# A nanobody against a Replication factor A C-terminal domain

The surface this nanobody covers is built mostly from β-strands and their neighbouring loops, with hydrophobic side chains lying among polar and acidic ones. It belongs to a Replication factor A C-terminal domain-containing protein from flowering plants (Mesangiospermae).

Target sequence: MEGDKTSTESVTCTILCIDHTDMCYRVCADCERTISTPISLCSFCHSSNSKRLFRILMSVATHTQVLTVICFDRVSTLLFGCSADHFFNFAKLHPFSEITVNEILEGEMFTMTLSKPINANAQHIRVTSAVPLSSKFRPAIQVLRESYAS

Starting nanobody: EVQLVESGGGLVQPGRSLTLSCAASGFPFRVYAPGWYRQAPGKQRELVAAILKDFTQYADSVKGRFTISRDNAKNSIYLQMNSLRPEDTALYYCAKLTQMSLGLEVSLSADYWGQGTQVTVSS

The predicted pose of the binder on its target:
């Protein structure tokens, strides 16, 4: 009965939209503990080095449901084709990159593995893997670079 | 924090129309399927309508009479209620849904509710 700890399933789905206004959080570059405010020092390591990790809320449609799901850094890095820091450094130089990624990813189809956490409090369904249905899928950073070159 | 503020309720005669509004804040509005629920005295709360992008869902009792719509720029949803009947009398709640069914099944997975606005349909 290990399914009682989490409920997982694989679904074919389409990305409907992402929350392009809140796509990352900061961690200590050395120990990866979350840095909870604009304070840049890690309270454990005392390091001033931080990095961003993806945390992206999105809506997906299966053939029976529309679901709100969350993609953490590993899965989101596959969708973007780059790290969070690389993307946001790119976005700093290229206005509208964040809203354009929403347009790039909308309509793309995936086989996703979805997991509900054991904790009942207000937690979203997590995407633990995402495999594009189309062999022609291109990570978002690649599409953005081409858009910028025009 | 999440806020859902309903307005537009009132007393109306049967056959007339009302428009309910819900202003949302404190969450990323565009990635959730907001909806309208209602609760008549002594009855269970029931889903009336839900919307996300082009997907809508209605209770059978209101299909053809009620229309849900959304304005992402204003973080708002609306319920246009036409041909009102006495059985539509209820407290109407705006709700934040994490799941909306695309088939004939009605979603019940709301995780936040507004205070409600009263609609009374009476001669």
């Amino acid at each position: 009965m290990e399914g009682d700890k989490t409920s997982t399933e694989s679904v074919t789905c389409t990305i409907l939209c992402i929350d392009h206004t809140d796509m990352c959080y900061r961690v200590c570059a050395d120990c990866e503990r979350t840095i909870s405010t604009p304070i840049s020092l890690c309270s454990f390591c005392h390091s001033s080095n931080s990095k961003r990790l993806f945390r992206i809320l999105m809506s997906v449609a299966t053939h029976t449901q529309v679901l709100t799901v969350i993609c953490f850094d590993r899965v989101s890095t596959l969708l973007f084709g780059c790290s969070a820091d690389h993307f946001f450094n790119f976005a700093k130089l290229h206005p509208f990159s964040e809203i354009t990624v929403n347009e790039i990813l909308e309509g793309e189809m995936f086989t996703m593995t979805l997991s509900k956490p054991i904790n009942a409090n207000a937690q979203h369904i997590r995407v633990t893997s995402a495999v594009p249905l189309s062999s022609k899928f291109r990570p978002a950073i690649q599409v953005l670079r081409e858009s910028y070159a025009s | 924090e999440v806020q859902l503020v309903e307005s537009g309720g009132g007393l109306v005669q049967p056959g007339r129309s009302l428009t309910l509004s819900c202003a949302a804040s404190g969450f990323p509005f565009r990635v959730y399927a907001p909806g309208w629920y209602r609760q008549a005295p002594g009855k269970q709360r029931e889903l009336v309508a839900a919307i996300l992008k082009d997907f809508t869902q209605y209770a059978d009792s209101v299909k053809g009479r009620f229309t849900i719509s959304r304005d992402n720029a204003k973080n708002s949803i609306y319920l246009q209620m036409n041909s009102l009947r006495p059985e539509d009398t209820a407290l109407y709640y705006c709700a934040k849904l994490t799941q909306m069914s695309l088939g004939l099944e009605v979603s019940l997975s709301a995780d936040y509710w507004g205070q409600g606005t009263q609609v009374t349909v009476s001669s």

Nothing here is measured in an experiment: both structures and binding effects are computed. Each design alters the template, meaning the best design so far, and is compared with it. Residues are numbered sequentially along each chain, not by an antibody scheme.

## Y32R

What happens when the binder's Tyr32, in CDR1, becomes arginine?

Prediction: Computed binding goes down. Neither the template nor this design settles reliably on the target, so contacts cannot tell us why trading a ring for a positive charge hurts. Tyr32 stays.

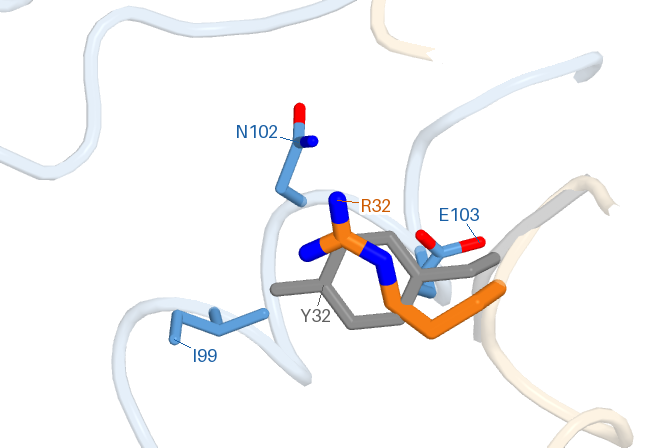
Y32R, with the old binder laid onto the new pose, the old side chain in gray, the new one in orange, and target residues Ile99, Asn102 and Glu103 in blue. In every panel, a dashed line is a polar contact in that particular model; the discussion ignores those that don't recur across predictions.

## M100W

How does a bulky tryptophan fare in place of Met100 in CDR3?

Prediction: Computed binding is about the same. The binder's placement is uncertain with either residue, so we learn little about this position, and methionine is kept.

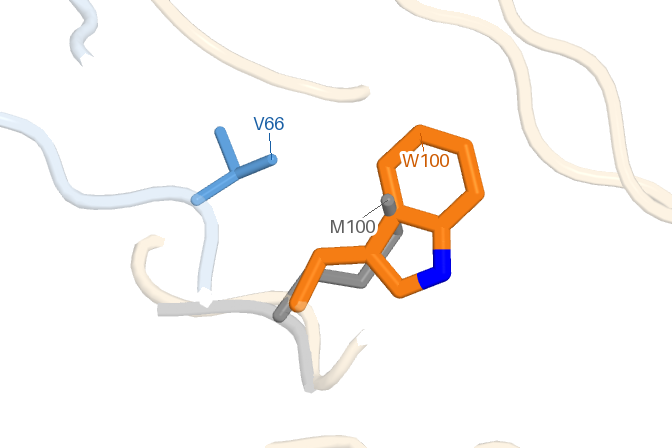
M100W, shown with the target's Val66.

## V31M

What if the short, branched Val31 of CDR1 becomes a longer, flexible methionine?

Prediction: This is a poorer predicted binder. The longer chain may be harder to accommodate, but without a dependable model of either complex, that is a guess. Valine remains.

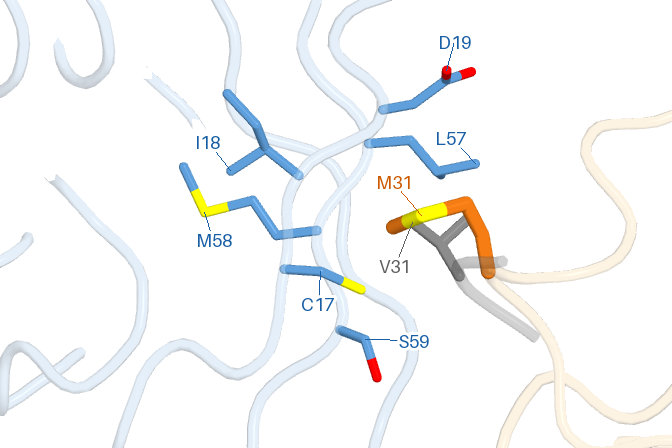
V31M among target residues Cys17, Ile18, Asp19, Leu57, Met58 and Ser59.

## S101T

What does one extra methyl group do, turning Ser101 of CDR3 into threonine?

Prediction: Computed binding drops. Threonine keeps the hydroxyl and adds a branch near the backbone, but neither design docks clearly enough to reveal a cause. The starting sequence is still our template.

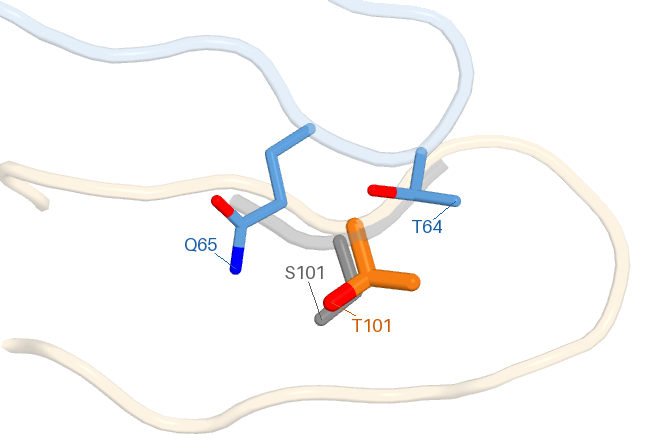
S101T, shown with the target's Thr64 and Gln65.

## A33P

What comes of replacing Ala33 in CDR1 with proline?

Prediction: The modelled interface improves. Where the alanine version has no well-defined placement, the binder now takes up a definite one, with Pro33 just grazing the target's Thr68. So light a contact is unlikely to explain the gain. Proline restricts the backbone, and it may hold CDR1 in a shape that suits this surface. A33P joins the template.

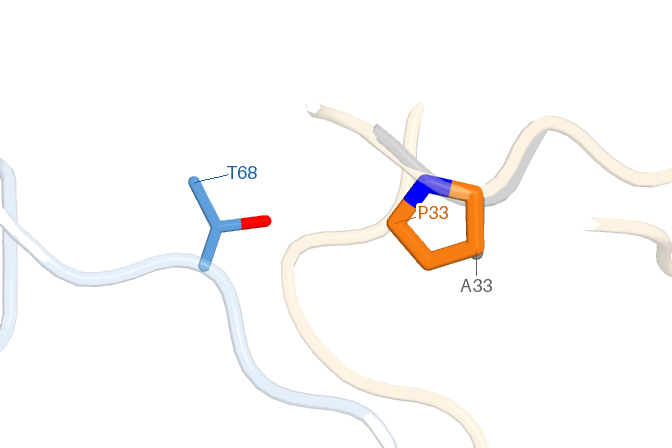
A33P, shown with the target's Thr68.

## P28R

How does the binder respond when Pro28, in the same loop, becomes arginine?

Prediction: Computed binding goes down sharply. Pro28 rests against the target's Asp19, whereas the arginine design can no longer be placed with confidence. We might expect arginine to pair with aspartate, but a nearby opposite charge does not guarantee a salt bridge. Perhaps the long side chain does not fit here. Pro28 is retained.

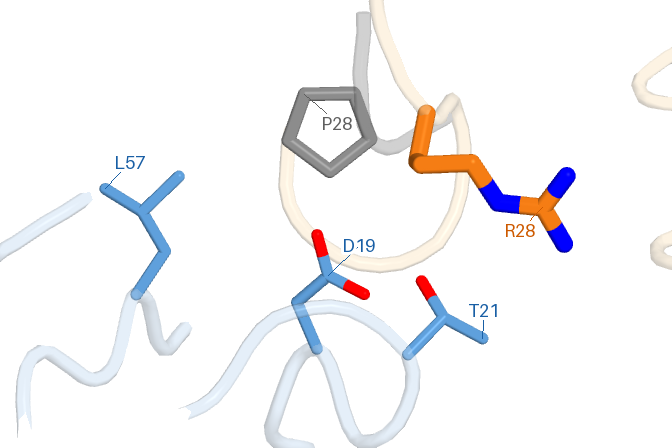
P28R, with target residues Asp19, Thr21 and Leu57.

## K53N

What follows when Lys53 in CDR2 is exchanged for a shorter, neutral asparagine?

Prediction: Computed binding hardly moves. Lysine lies against the target's Leu16 and forms a salt bridge with its Glu106, while asparagine only brushes Leu16. The bridge seems to be worth little overall, possibly because pairing charges costs them favorable interactions with water. The template keeps lysine.

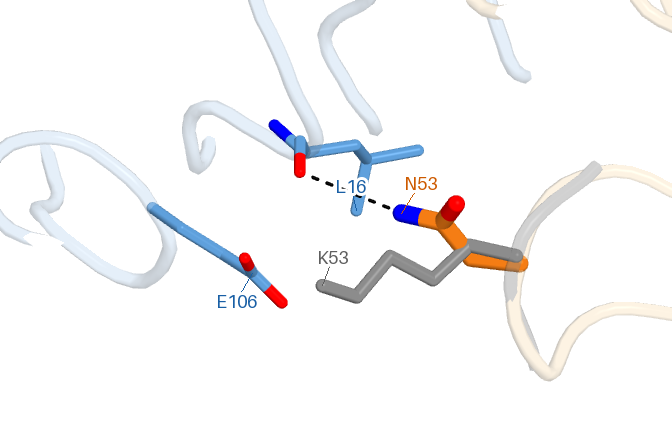
K53N, with the target's Leu16 and Glu106.

## F55E

What if glutamate takes the place of Phe55 in CDR2?

Prediction: The result is a far poorer predicted binder. The phenylalanine ring covers the target's Leu16, Ala61 and Val66, and with glutamate the docking becomes uncertain. These nonpolar target residues offer a carboxylate nothing in return for shedding its water, so the patch probably needs a hydrophobic partner. Phe55 stays.

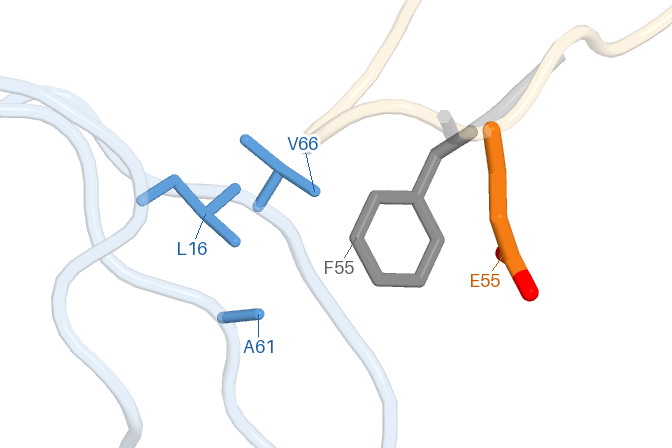
The F55E design laid onto the template's pose, with target residues Leu16, Ala61 and Val66.

## Y32P

What does proline do in place of the binder's Tyr32, next door to Pro33?

Prediction: The modelled interface deteriorates severely. Tyr32 sits against the target's Thr68 and His124 and hydrogen-bonds to that histidine. With proline, no reliable arrangement emerges. Since arginine also fares poorly here, the likely common cause is loss of tyrosine's ring and hydroxyl, though proline may distort the loop as well. The change is dropped.

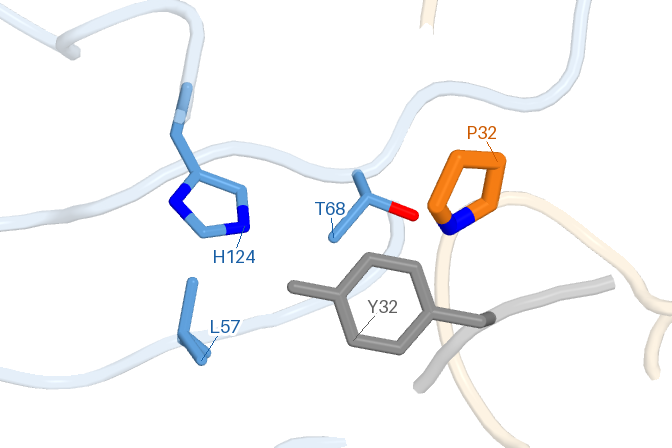
The Y32P design laid onto the template's pose, with target residues Leu57, Thr68 and His124.

## L97G

What happens if Leu97 in CDR3 is cut back to glycine?

Prediction: Computed binding goes up. Leucine has no consistent contact with the target, and glycine only skims its Thr68. Elsewhere, the binder's Arg30 gains a salt bridge to target Glu106, and the binder's Gln99 settles against target Gln65. Less bulk or a freer backbone may let the loops seat differently. L97G is carried forward alongside A33P.

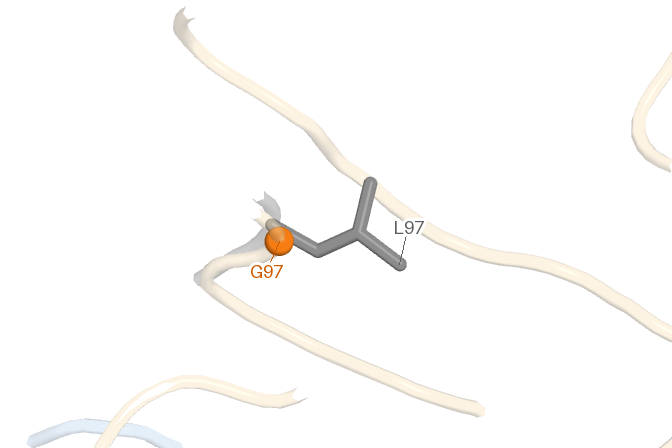
L97G, with no target residue near enough to draw.

## L104P

Farther along CDR3, what is the effect of turning Leu104 into proline?

Prediction: We get a better predicted binder. Neither residue keeps up any contact with the target. The binder even loses the Arg30 salt bridge to target Glu106, along with the hydrogen bond and packing between its Gln99 and target Gln65. The contacts therefore do not explain the gain, although a more favorable loop shape might. The template takes on L104P.

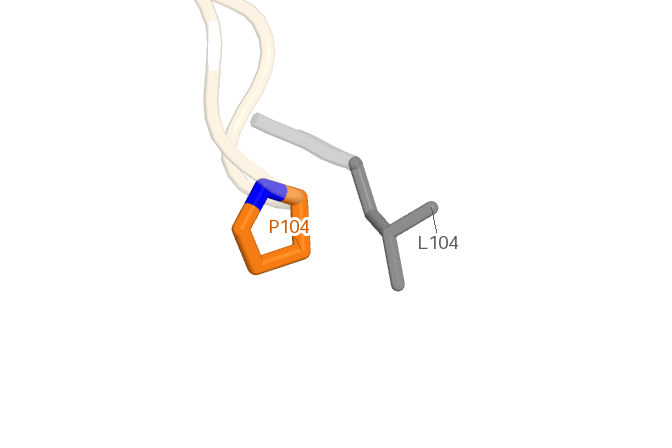
L104P, with no target residue within drawing range.

## P28A

How does alanine compare with proline at the binder's position 28?

Prediction: The modelled interface holds roughly steady. Alanine leans on the target's Asp19, as proline does. Set beside the arginine result, this suggests that a compact, uncharged side chain matters more here than the proline ring itself. Pro28 stays in the template.

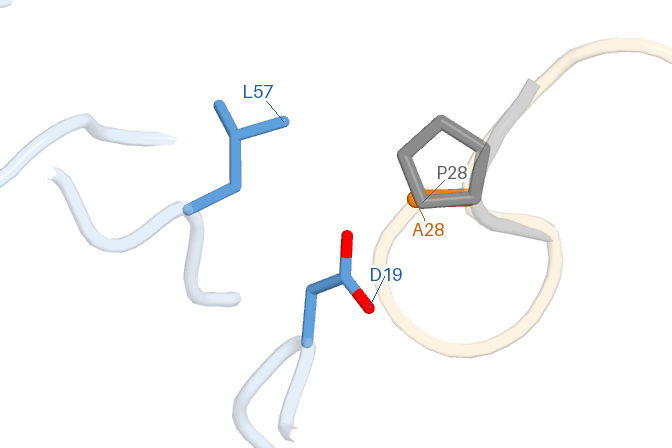
P28A, with the target's Asp19 and Leu57.

## M100Y

What if Met100 in CDR3 becomes tyrosine?

Prediction: Computed binding falls steeply. Both residues press against the target's Val66 and form a backbone-to-backbone hydrogen bond with it. Elsewhere, the binder's Arg30 leaves target His20 and regains its salt bridge to Glu106, while binder residues Leu52 and Lys53 pick up packing against target Leu16 and Cys17, respectively.

These shifts do not readily explain so large a loss. Nor can we simply blame aromatic bulk, because tryptophan makes little difference, albeit in a template with uncertain docking. Methionine is kept.

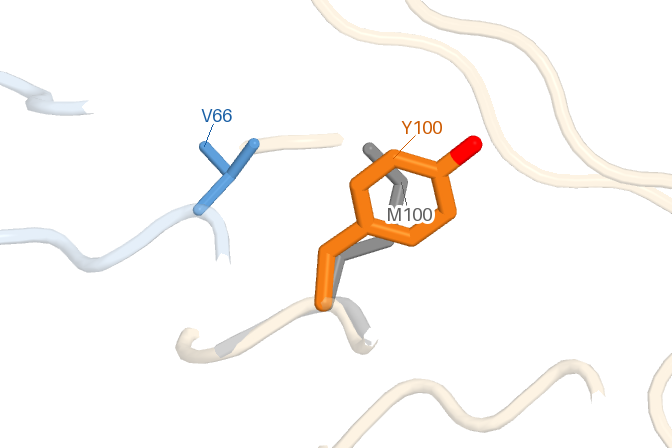
M100Y, shown with the target's Val66.

## S101F

How does phenylalanine fare in place of the binder's Ser101?

Prediction: The modelled interface deteriorates. Serine lightly touches the target's Thr64 and Gln65, whereas phenylalanine packs against Gln65, and the bridge from binder Arg30 to target Glu106 reappears. The added contacts do not account for the decline. One possibility is that a large nonpolar ring suits these polar neighbours poorly. Ser101 remains.

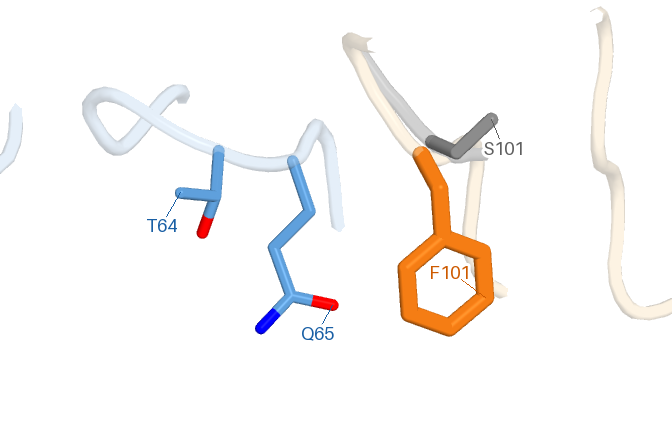
S101F, with target residues Thr64 and Gln65.

## P34M

What happens when Pro34, at the end of CDR1, becomes methionine?

Prediction: Computed binding rises. Neither side chain has a lasting contact with the target, so the effect is presumably indirect. This position usually points into a nanobody's core, where methionine is common. It may fill that space better, and it restores a backbone NH that proline lacks. P34M enters the template.

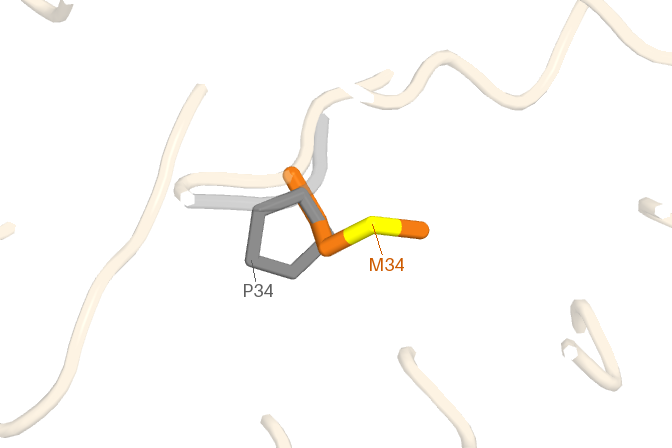
P34M, with no target residue close enough to show.

## S101Q

What does a longer polar side chain, glutamine, do in place of the binder's Ser101?

Prediction: It makes about as good a predicted binder as the template. Like serine, glutamine only brushes the target's Thr64 and Gln65. Taken with threonine and phenylalanine, this hints that the position accepts polar side chains with no branch next to the backbone, though the threonine result comes from an uncertain complex. Serine is kept.

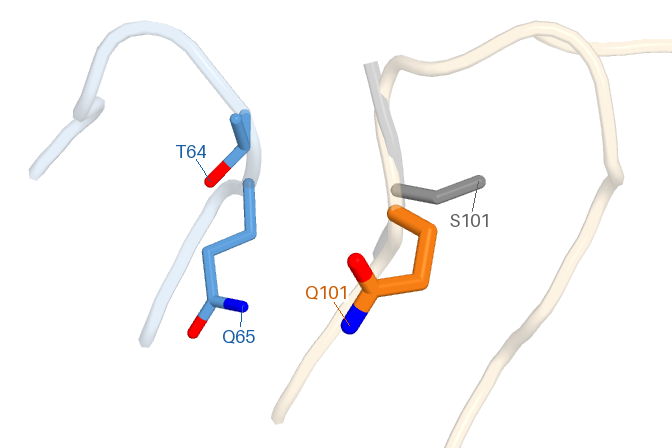
S101Q, with the target's Thr64 and Gln65.

## A33P, P34M, L97G and L104P together

The best design overall carries these four changes. It is a far better predicted binder than the start, and its interface is modelled with confidence.

Final sequence: EVQLVESGGGLVQPGRSLTLSCAASGFPFRVYPMGWYRQAPGKQRELVAAILKDFTQYADSVKGRFTISRDNAKNSIYLQMNSLRPEDTALYYCAKGTQMSLGPEVSLSADYWGQGTQVTVSS

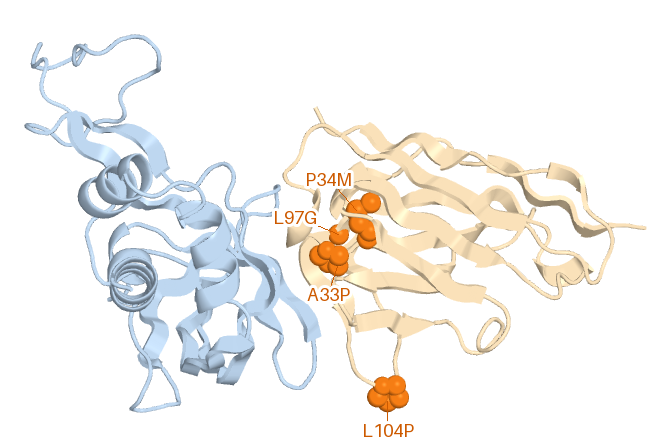
The whole final complex, with the target in pale blue, the binder in pale orange, and side chains that differ from the start as orange spheres.

## What does this target want from a binder?

In CDR1, the predictions favor a compact residue at position 28, proline or alanine, against target Asp19. They favor Val31, which nestles among the target's Cys17, Ile18, Asp19, Leu57 and Met58 and hydrogen-bonds through its backbone to Thr68. Beside it they favor Tyr32, which lies against target Leu57, Thr68 and His124 and hydrogen-bonds to the histidine.

In CDR2, they favor the hydrophobic ring of Phe55 over target Leu16, Ala61 and Val66, with the binder's Leu52 also meeting Val66. The binder's Arg30 and Lys53 both form salt bridges to target Glu106 in the final model, yet neither bridge tracks computed binding.

CDR3 holds on largely through its backbone: Thr98, Met100 and Leu102 hydrogen-bond to the main chain of target Thr68, Val66 and Thr64, respectively. Binder residues Gln99, Met100 and Leu102 add packing along the same stretch. Here the predictions favor keeping methionine at 100, with serine or glutamine at 101.

They weigh most heavily against arginine at binder position 28, proline at 32, glutamate at 55 and tyrosine at 100, and also against methionine at 31, arginine at 32, and threonine or phenylalanine at 101. The favored Pro33, Met34, Gly97 and Pro104 touch the target little or not at all, so their likely role is to shape the loops that present the contacting residues.